# Substitutions in a minibinder directed at the methyltransferase RlmB

A tryptophan on a β-strand marks this site on RlmB, the 23S rRNA (guanosine-2'-O-)-methyltransferase. The site also includes an acidic loop and a helix rich in charged residues.

Target sequence: MSEIIYGIHAVKALLERDPQRFLEVFILKGRDDRRLQPVIAELEAQGIVIQVASRQWLDKQAEDAVHQGIVAKVKEGRKYQENDLPAMLDNLEMPFLLILDGVTDPHNLGACLRNADGAGVHAVIVPRDRSAQLNATVKKVACGAAETIPVISVTNLARTMRLLQERNIWIVGTAGEADHTLYQSKLTGPLALVMGAEGEGMRRLTREHCDELISIPMAGSVSSLNVSVATGVCLFEAVRQRGG

Starting 66-residue minibinder: MRRATTPAERAEARRMLKRFFNHLRANGLADSLAGTFERSRASARVLGVSDEELKRLLEEFEREAQ

Folding the sequences together gives this model.
């Protein structure tokens, strides 16, 4: 099977990691973008077929997303399945996981993956329903992070959270009503951080399965942060505590 | 808001709260019964456990630790 990847950073990142996955690349007719030229040169050096296409054709392939004049058809990469999670956890001495509950915007998912890569997160867990899934838009926004961090779509988030708890992974969720802050919590050891949708936060069942609830202290009139910003704040406080 | 609970759900809620009490103790995050109570209130509320029930559970936990 094949999949579509678009955008200069996403194509460059895959080209650096696994050029054999490329089947065909399409570039915008008449566009001479200085950021694009090094990617084209490397594609040519690898013997990858490059075709010129119209803007309308590229727009269609990218489902009207911003493609920056480059779209690639590639072999499907490794997809991590829900059943891969137990074995992955068994191979990790100090799991550091991110759970996203209710993040439906691909741009927010992509930004969270970028944060997760920067923080050294081992896997990102999302529910299958009512949640953004890994796609070309997410991969572009993630700036290559989607090729390094497993994203695992699970059918029952509560069941997955129980699996983590059975493995002594401490689950910390964000909630505005929490009795203590991010900075008053221990974020070392085997850890999963749970972030919820803007406004409504985590679903009730997800909140019930968190071992601990924490808040991000807010000094101004705004009561919440964008989910990708909140994710970065929480992940990098954890990194600070873990010696990072 | 407090929700209706089954015996199984209440047992699970108590197990989760005791796990949190152990976490606080093991990591030196609360040095008193009052501190442990205050840090546990939001989680207890989410699980449908009243303040009065939380106090009883914490007292049970402390007796078992002695």
């Amino acid at each position: 099977m094949s999949e579509i990847i678009y955008g200069i950073h996403a194509v460059k990142a895959l080209l650096e990691r696994d050029p054999q996955r490329f089947l065909e690349v399409f570039i915008l007719k008449g566009r001479d973008d200085r950021r694009l030229q090094p990617v084209i040169a490397e594609l040519e050096a690898q013997g990858i077929v490059i075709q010129v296409a119209s803007r309308q054709w590229l727009d269609k392939q990218a489902e009207d997303a911003v493609h920056q004049g480059i779209v690639a058809k590639v072999k499907e990469g490794r997809k991590y399945q829900e059943n891969d999670l137990p074995a992955m956890l068994d191979n990790l001495e100090m799991p550091f996981l991110l759970i996203l509950d209710g993040v439906t915007d691909p741009h927010n998912l992509g930004a969270c993956l970028r944060n997760a890569d920067g923080a050294g997160v081992h896997a990102v867990i999302v529910p299958r329903d009512r949640s953004a899934q890994l796609n070309a838009t997410v991969k572009k926004v993630a700036c290559g992070a989607a090729e390094t961090i497993p994203v695992i779509s699970v059918t029952n988030l509560a069941r997955t959270m129980r699996l983590l708890q059975e493995r002594n992974i401490w689950i910390v969720g964000t909630a505005g009503e929490a009795d203590h802050t991010l900075y008053q919590s221990k974020l070392t050891g085997p850890l999963a951080l749970v972030m919820g949708a803007e406004g409504e936060g985590m679903r009730r069942l997800t909140r019930e399965h968190c071992d601990e609830l924490i808040s991000i202290p807010m000094a101004g009139s705004v009561s919440s942060l964008n989910v990708s910003v909140a994710t970065g704040v929480c992940l990098f406080e954890a990194v600070r505590q873990r010696g990072g | 808001m407090r929700r209706a609970t089954t015996p199984a759900e209440r047992a699970e809620a108590r197990r989760m709260l005791k796990r949190f009490f152990n976490h606080l103790r093991a990591n030196g995050l609360a040095d008193s019964l009052a501190g442990t109570f205050e840090r546990s209130r939001a989680s207890a509320r989410v699980l449908g456990v009243s303040d009065e029930e939380l106090k009883r559970l914490l007292e049970e936990f402390e007796r078992e630790a002695q």

All structures and binding outcomes here are computed predictions rather than measurements. Each candidate is made from the running best, initially the starting design. Substitutions always refer to the binder, whose first two helices face the target.

## 1. E12->S/A42->H

Binder E12, in helix 1, grazes target H209. Binder A42, in helix 2, rests against target A178 and hydrogen-bonds through its backbone to target D179. The model suggests that these substitutions leave affinity far lower than before. No reliable bound arrangement emerges. A histidine ring may be too bulky beside the acidic loop, although the serine could also contribute.

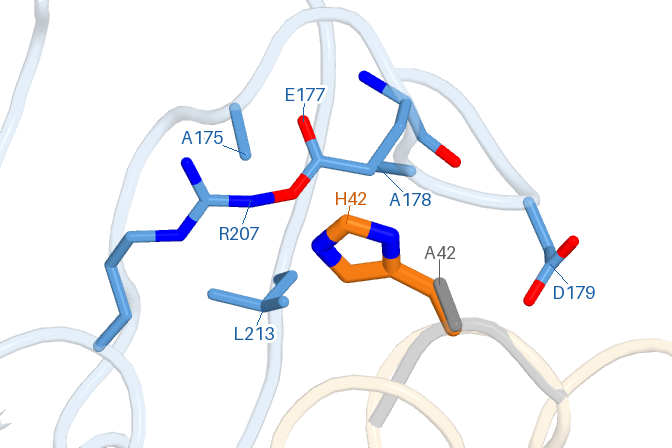
Binder A42->H overlaid on the earlier pose, with the old side chain gray, the new one orange, and target residues including E177, A178 and D179 blue. Throughout, dashed lines are the polar contacts of just the one model drawn; only those that persist from model to model count as bonds in the text.

## 2. F20->Y/K55->R

Binder F20, in helix 1, lies against target W170, H180 and E212, while binder K55, in helix 3, has no lasting target contact. Predicted affinity turns out far lower. The binder cannot be placed with confidence. Position 20 is the likelier cause, perhaps because tyrosine brings a hydroxyl that is costly to bury.

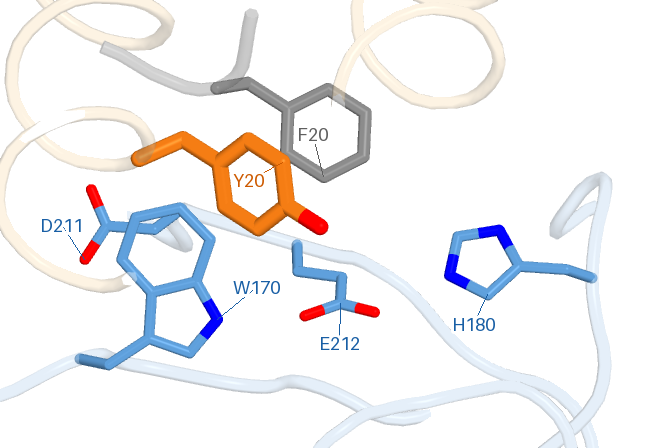
Binder F20->Y with target W170, H180, D211 and E212.

## 3. H23->F/R39->Q

Binder H23, in helix 1, leans on target W170. Binder R39, in helix 2, lies along target H180 and hydrogen-bonds to the backbone of target Q184. The computed call is greatly weakened binding relative to the running best. The new contacts are uncertain. Glutamine may lack arginine's reach, and phenylalanine loses histidine's polar nitrogens, so either could be responsible.

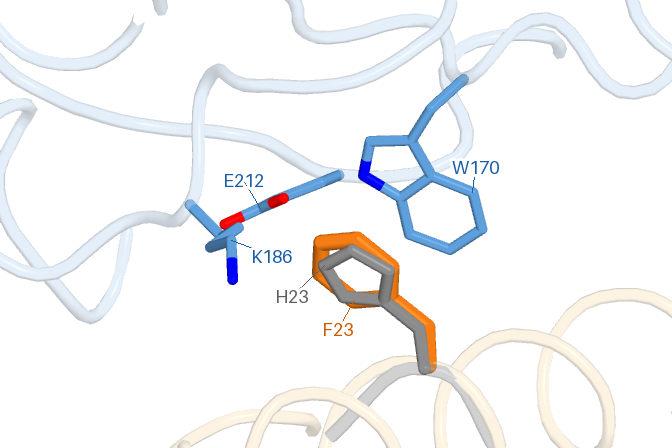
Binder H23->F overlaid on the earlier pose, with target W170, K186 and E212.

## 4. F20->V/R45->K

Binder F20 meets target W170, H180 and E212, whereas binder R45, in helix 2, only brushes target E177 and D179. With both substitutions in place, the binder is expected to bind worse. Its position is unresolved. Valine, short and β-branched, may underfill the space that phenylalanine occupies, though an effect of the lysine is not excluded.

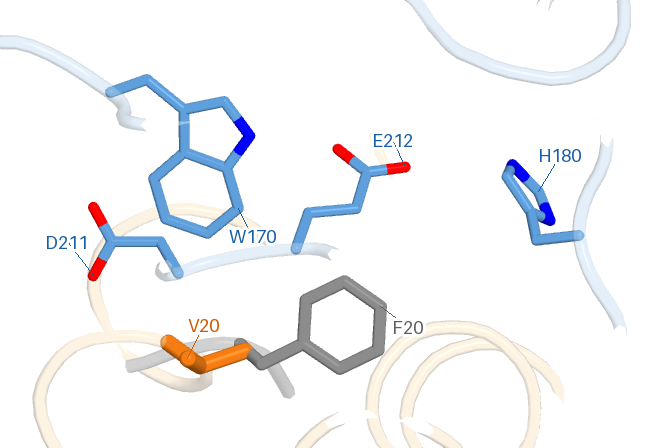
Binder F20->V with target W170, H180, D211 and E212.

## 5. M16->N/R39->Y

Binder M16, in helix 1, sits against target H209, and binder R39 engages target H180 and Q184. If we introduce this pair, we see looser predicted binding. No dependable complex is obtained. The cost may come from losing methionine's flexible nonpolar surface, arginine's hydrogen bond, or both.

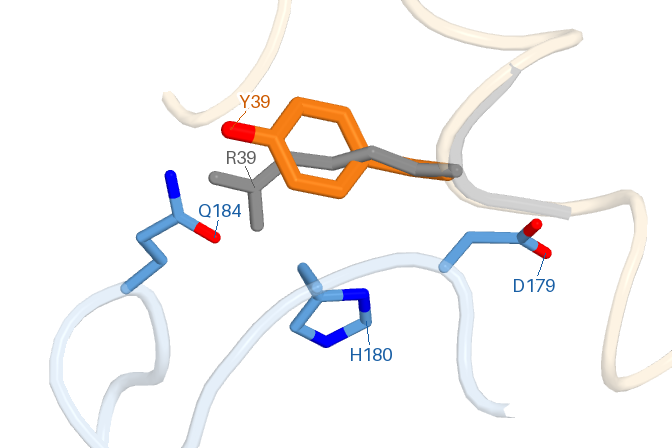
Binder R39->Y overlaid on the earlier pose, with target D179, H180 and Q184.

## 6. R19->M/R39->D

Binder R19, in helix 1, contacts target W170 and forms a salt bridge with target D211; binder R39 reaches target H180 and Q184. The model suggests that the pair leaves affinity much lower. The binding geometry is undetermined. Methionine cannot form the salt bridge, and removing two positive charges while adding a negative one probably suits the nearby target carboxylates poorly.

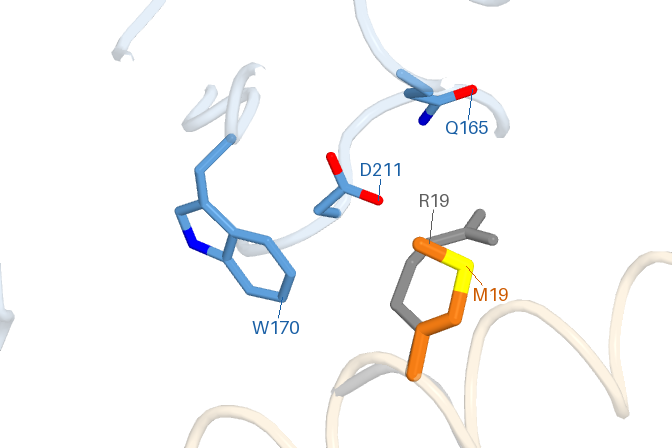
Binder R19->M overlaid on the earlier pose, with target Q165, W170 and D211.

## 7. V46->R/L47->Y

In binder helix 2, V46 rests on target R207 and E208, and its neighbour L47 on target E208. Modelled affinity turns out about unchanged, so the running best stays.

Binder R46 forms a salt bridge with target D179 and contacts target L213, and both new residues hydrogen-bond to the backbone of target C210. Target R162 gains a salt bridge with binder E12 but also meets the like-charged binder R15. Meanwhile, binder R39 loses its hydrogen bond to target Q184, and binder R41 and A42 lose their backbone bonds to target D179. Gains and losses appear to cancel.

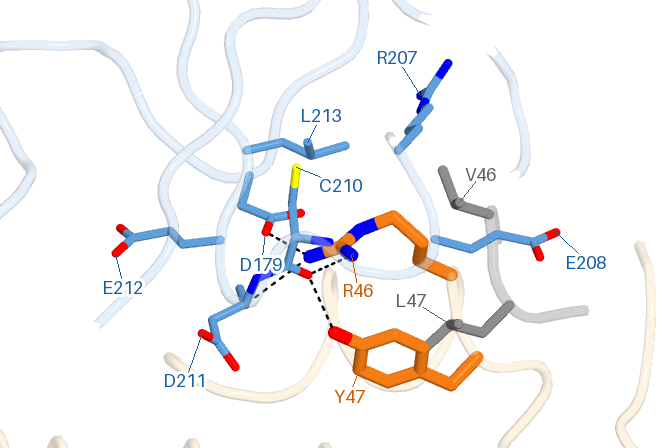
Binder V46->R/L47->Y with target residues including D179, E208, C210 and L213.

## 8. E12->D/S43->E

Binder E12 skims target H209, and binder S43, in helix 2, makes marginal contact with target L213. The predicted call is sharply weakened binding relative to the running best. No trustworthy pose results. Glutamate may crowd a charge against the target leucine, although the shorter acid at position 12 is not tested separately.

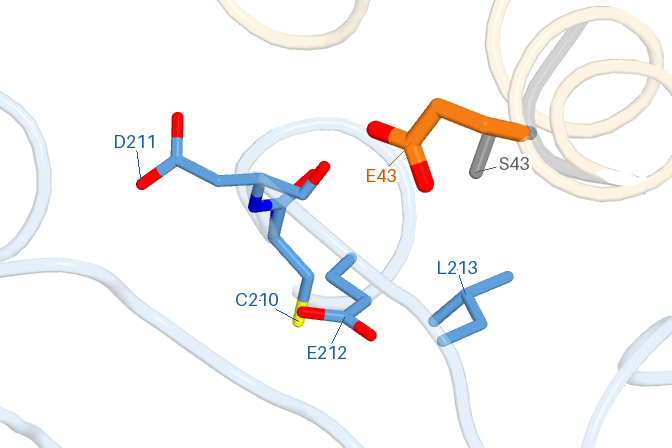
Binder S43->E overlaid on the earlier pose, with target C210, D211, E212 and L213.

## 9. R39->Q/S43->Y

Binder R39 contacts target H180 and the backbone of Q184, while binder S43 just reaches target L213. With these substitutions in place, the binder is predicted to bind far worse. Its placement is unclear. Both substitutions tried at position 43 enlarge the side chain, hinting at limited room, but losing the arginine could suffice.

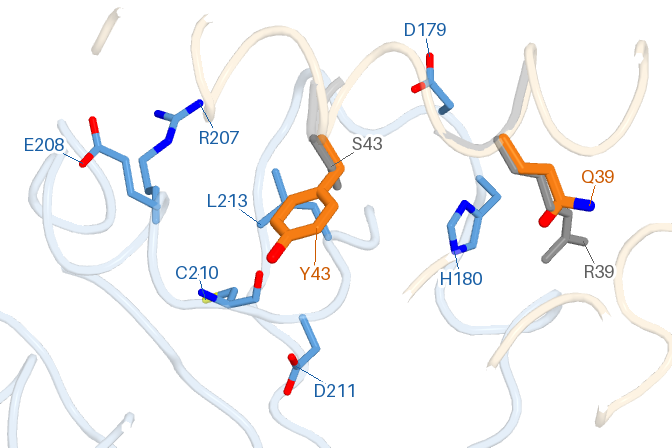
Binder R39->Q/S43->Y overlaid on the earlier pose, with target residues including D179, H180 and L213.

## 10. A42->R/V46->R

Binder A42 adjoins target A178 and D179, and binder V46 touches target R207 and E208. If we introduce both arginines, the model shows much looser binding. Contacts cannot be assigned reliably. Because V46->R is tolerated alongside L47->Y in candidate 7, suspicion falls on bulk at position 42, or on repulsion between arginines one helical turn apart.

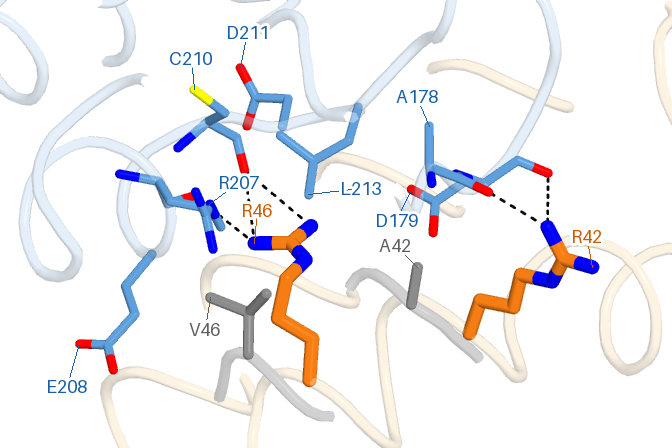
Binder A42->R/V46->R with target residues including A178, D179, R207 and E208.

## 11. E38->A/A42->T

Binder E38, in helix 2, lightly touches target D179; binder A42 sits on target A178, with its backbone bonded to target D179. The model suggests that this pair leaves affinity far higher than before. Both substitutions carry forward in the new running best.

Binder T42 keeps alanine's contacts, touches target E177, and adds hydrogen bonds to that residue's backbone and to target D179. Binder A38 still only grazes target D179. Threonine seems compact enough to fit where histidine and arginine may not, while offering the loop a hydroxyl. Removing the glutamate may also ease repulsion, so neither substitution takes sole credit.

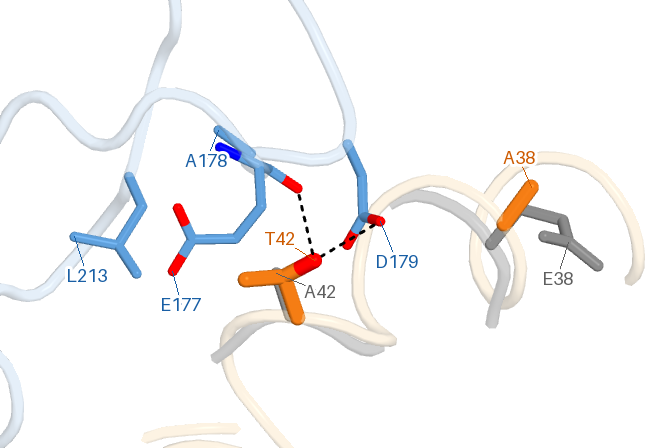
Binder E38->A/A42->T with target E177, A178, D179 and L213.

## 12. H23->R/S32->D

Binder H23 lies against target W170, and S32, in a binder loop, has no persistent target partner. Computed affinity turns out far lower. The model gives no assured pose. Together with candidate 3, this suggests that a compact polar ring suits position 23, although the aspartate might instead disturb the binder loop.

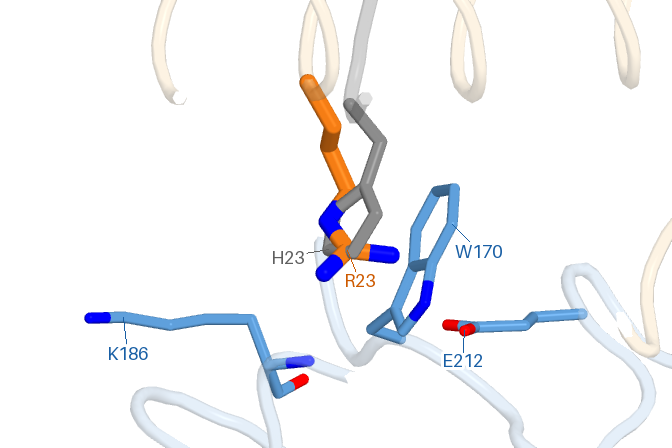
Binder H23->R overlaid on the earlier pose, with target W170, K186 and E212.

## 13. R3->K/M16->V

Binder R3, in the N-terminal loop, brushes target R204, and binder M16 rests on target H209. The modelled call is greatly weakened binding relative to the running best.

Binder K3 holds no stable contact, and binder V16 loses target H209, merely skimming target E208 and C210. Binder R19 gains contact with target W170, but binder R2 and R15 approach the like charges of target R204 and R162, respectively. Valine is probably too short to replace methionine, and repulsion may add to the cost.

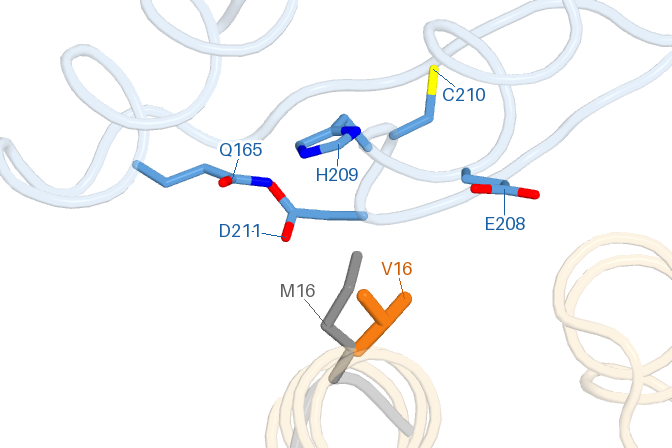
Binder M16->V with target residues including E208, H209 and C210.

## 14. M16->K/A38->R

Binder M16 contacts target H209, while binder A38 lies at the fringe of target D179. With this pair in place, the binder is expected to bind far worse.

Binder K16 trades target H209 for a hydrogen bond to the backbone of target E208, and binder R38 finds no regular partner. Binder R19 gains contact with target W170, binder H23 hydrogen-bonds to target E212, and binder R2 nears the like-charged target R204. These contacts do not readily explain so large a drop, though polar bonds may be poor compensation for methionine's packing.

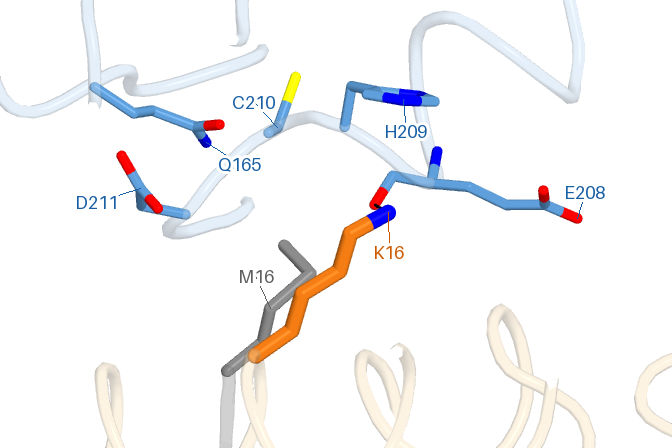
Binder M16->K with target residues including E208, H209 and D211.

## 15. E12->H/F20->L

In the running best, E12 has no sustained target contact, and binder F20 touches target W170, H180 and E212. If we introduce this pair, we see tighter predicted binding, and both substitutions are kept.

Binder H12 settles against target H209 and hydrogen-bonds to the backbone of target E208, while binder L20 retains only target E212. Binder M16 gains target C210, and binder R2 meets target R204 despite their like charges. The histidine contacts offer a plausible explanation. Leucine, longer than valine and lacking tyrosine's hydroxyl, may help or simply be tolerated.

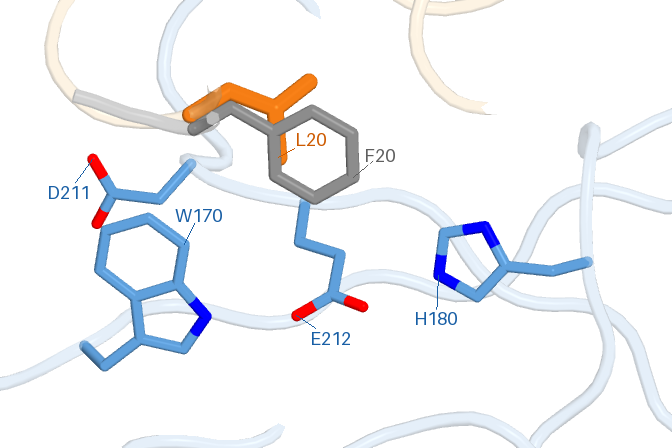
Binder F20->L with target W170, H180, D211 and E212.

## The overall best and what the target wants

Candidate 15, carrying E12->H/F20->L/E38->A/A42->T, ranks best overall. It has a confidently modelled interface and far better predicted binding than the start.

Final sequence: MRRATTPAERAHARRMLKRLFNHLRANGLADSLAGTFARSRTSARVLGVSDEELKRLLEEFEREAQ

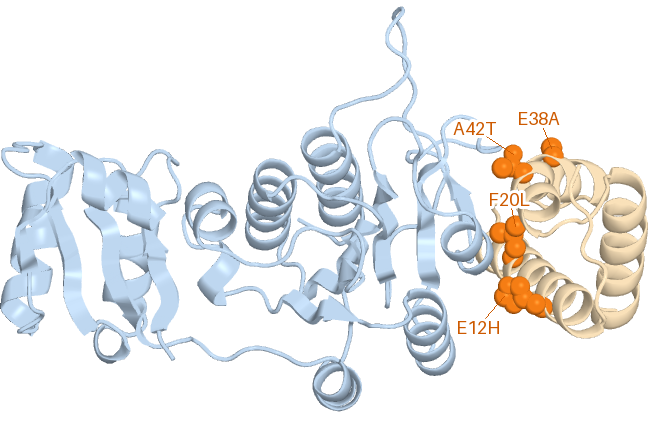
The final complex, with the target pale blue, the binder pale orange, and side chains that differ from the start as orange spheres.

Because all substitutions come in pairs, preferences at single positions are inferences. On binder helix 1, the predictions favor histidine at 12 and a long nonpolar methionine at 16, both against target H209. They favor arginine at 19, spanning target W170 and D211, a sizeable hydrophobic residue such as leucine at 20, and histidine at 23 against target W170. Binder N27 adds a hydrogen bond to target K186, and R2, in the binder's N-terminal loop, a salt bridge to target E208.

On binder helix 2, the predictions favor arginine at 39 for target H180 and Q184, and a small hydrogen-bonding threonine at 42, paired with alanine at 38, for the acidic loop. The backbones of binder R41 and T42 hold target D179, while binder V46 and L47 cover the target helix around E208.

The predictions disfavor large side chains at binder positions 42 and 43, short or polar ones at 16, tyrosine or valine at 20, and replacement of binder R19, H23 or R39.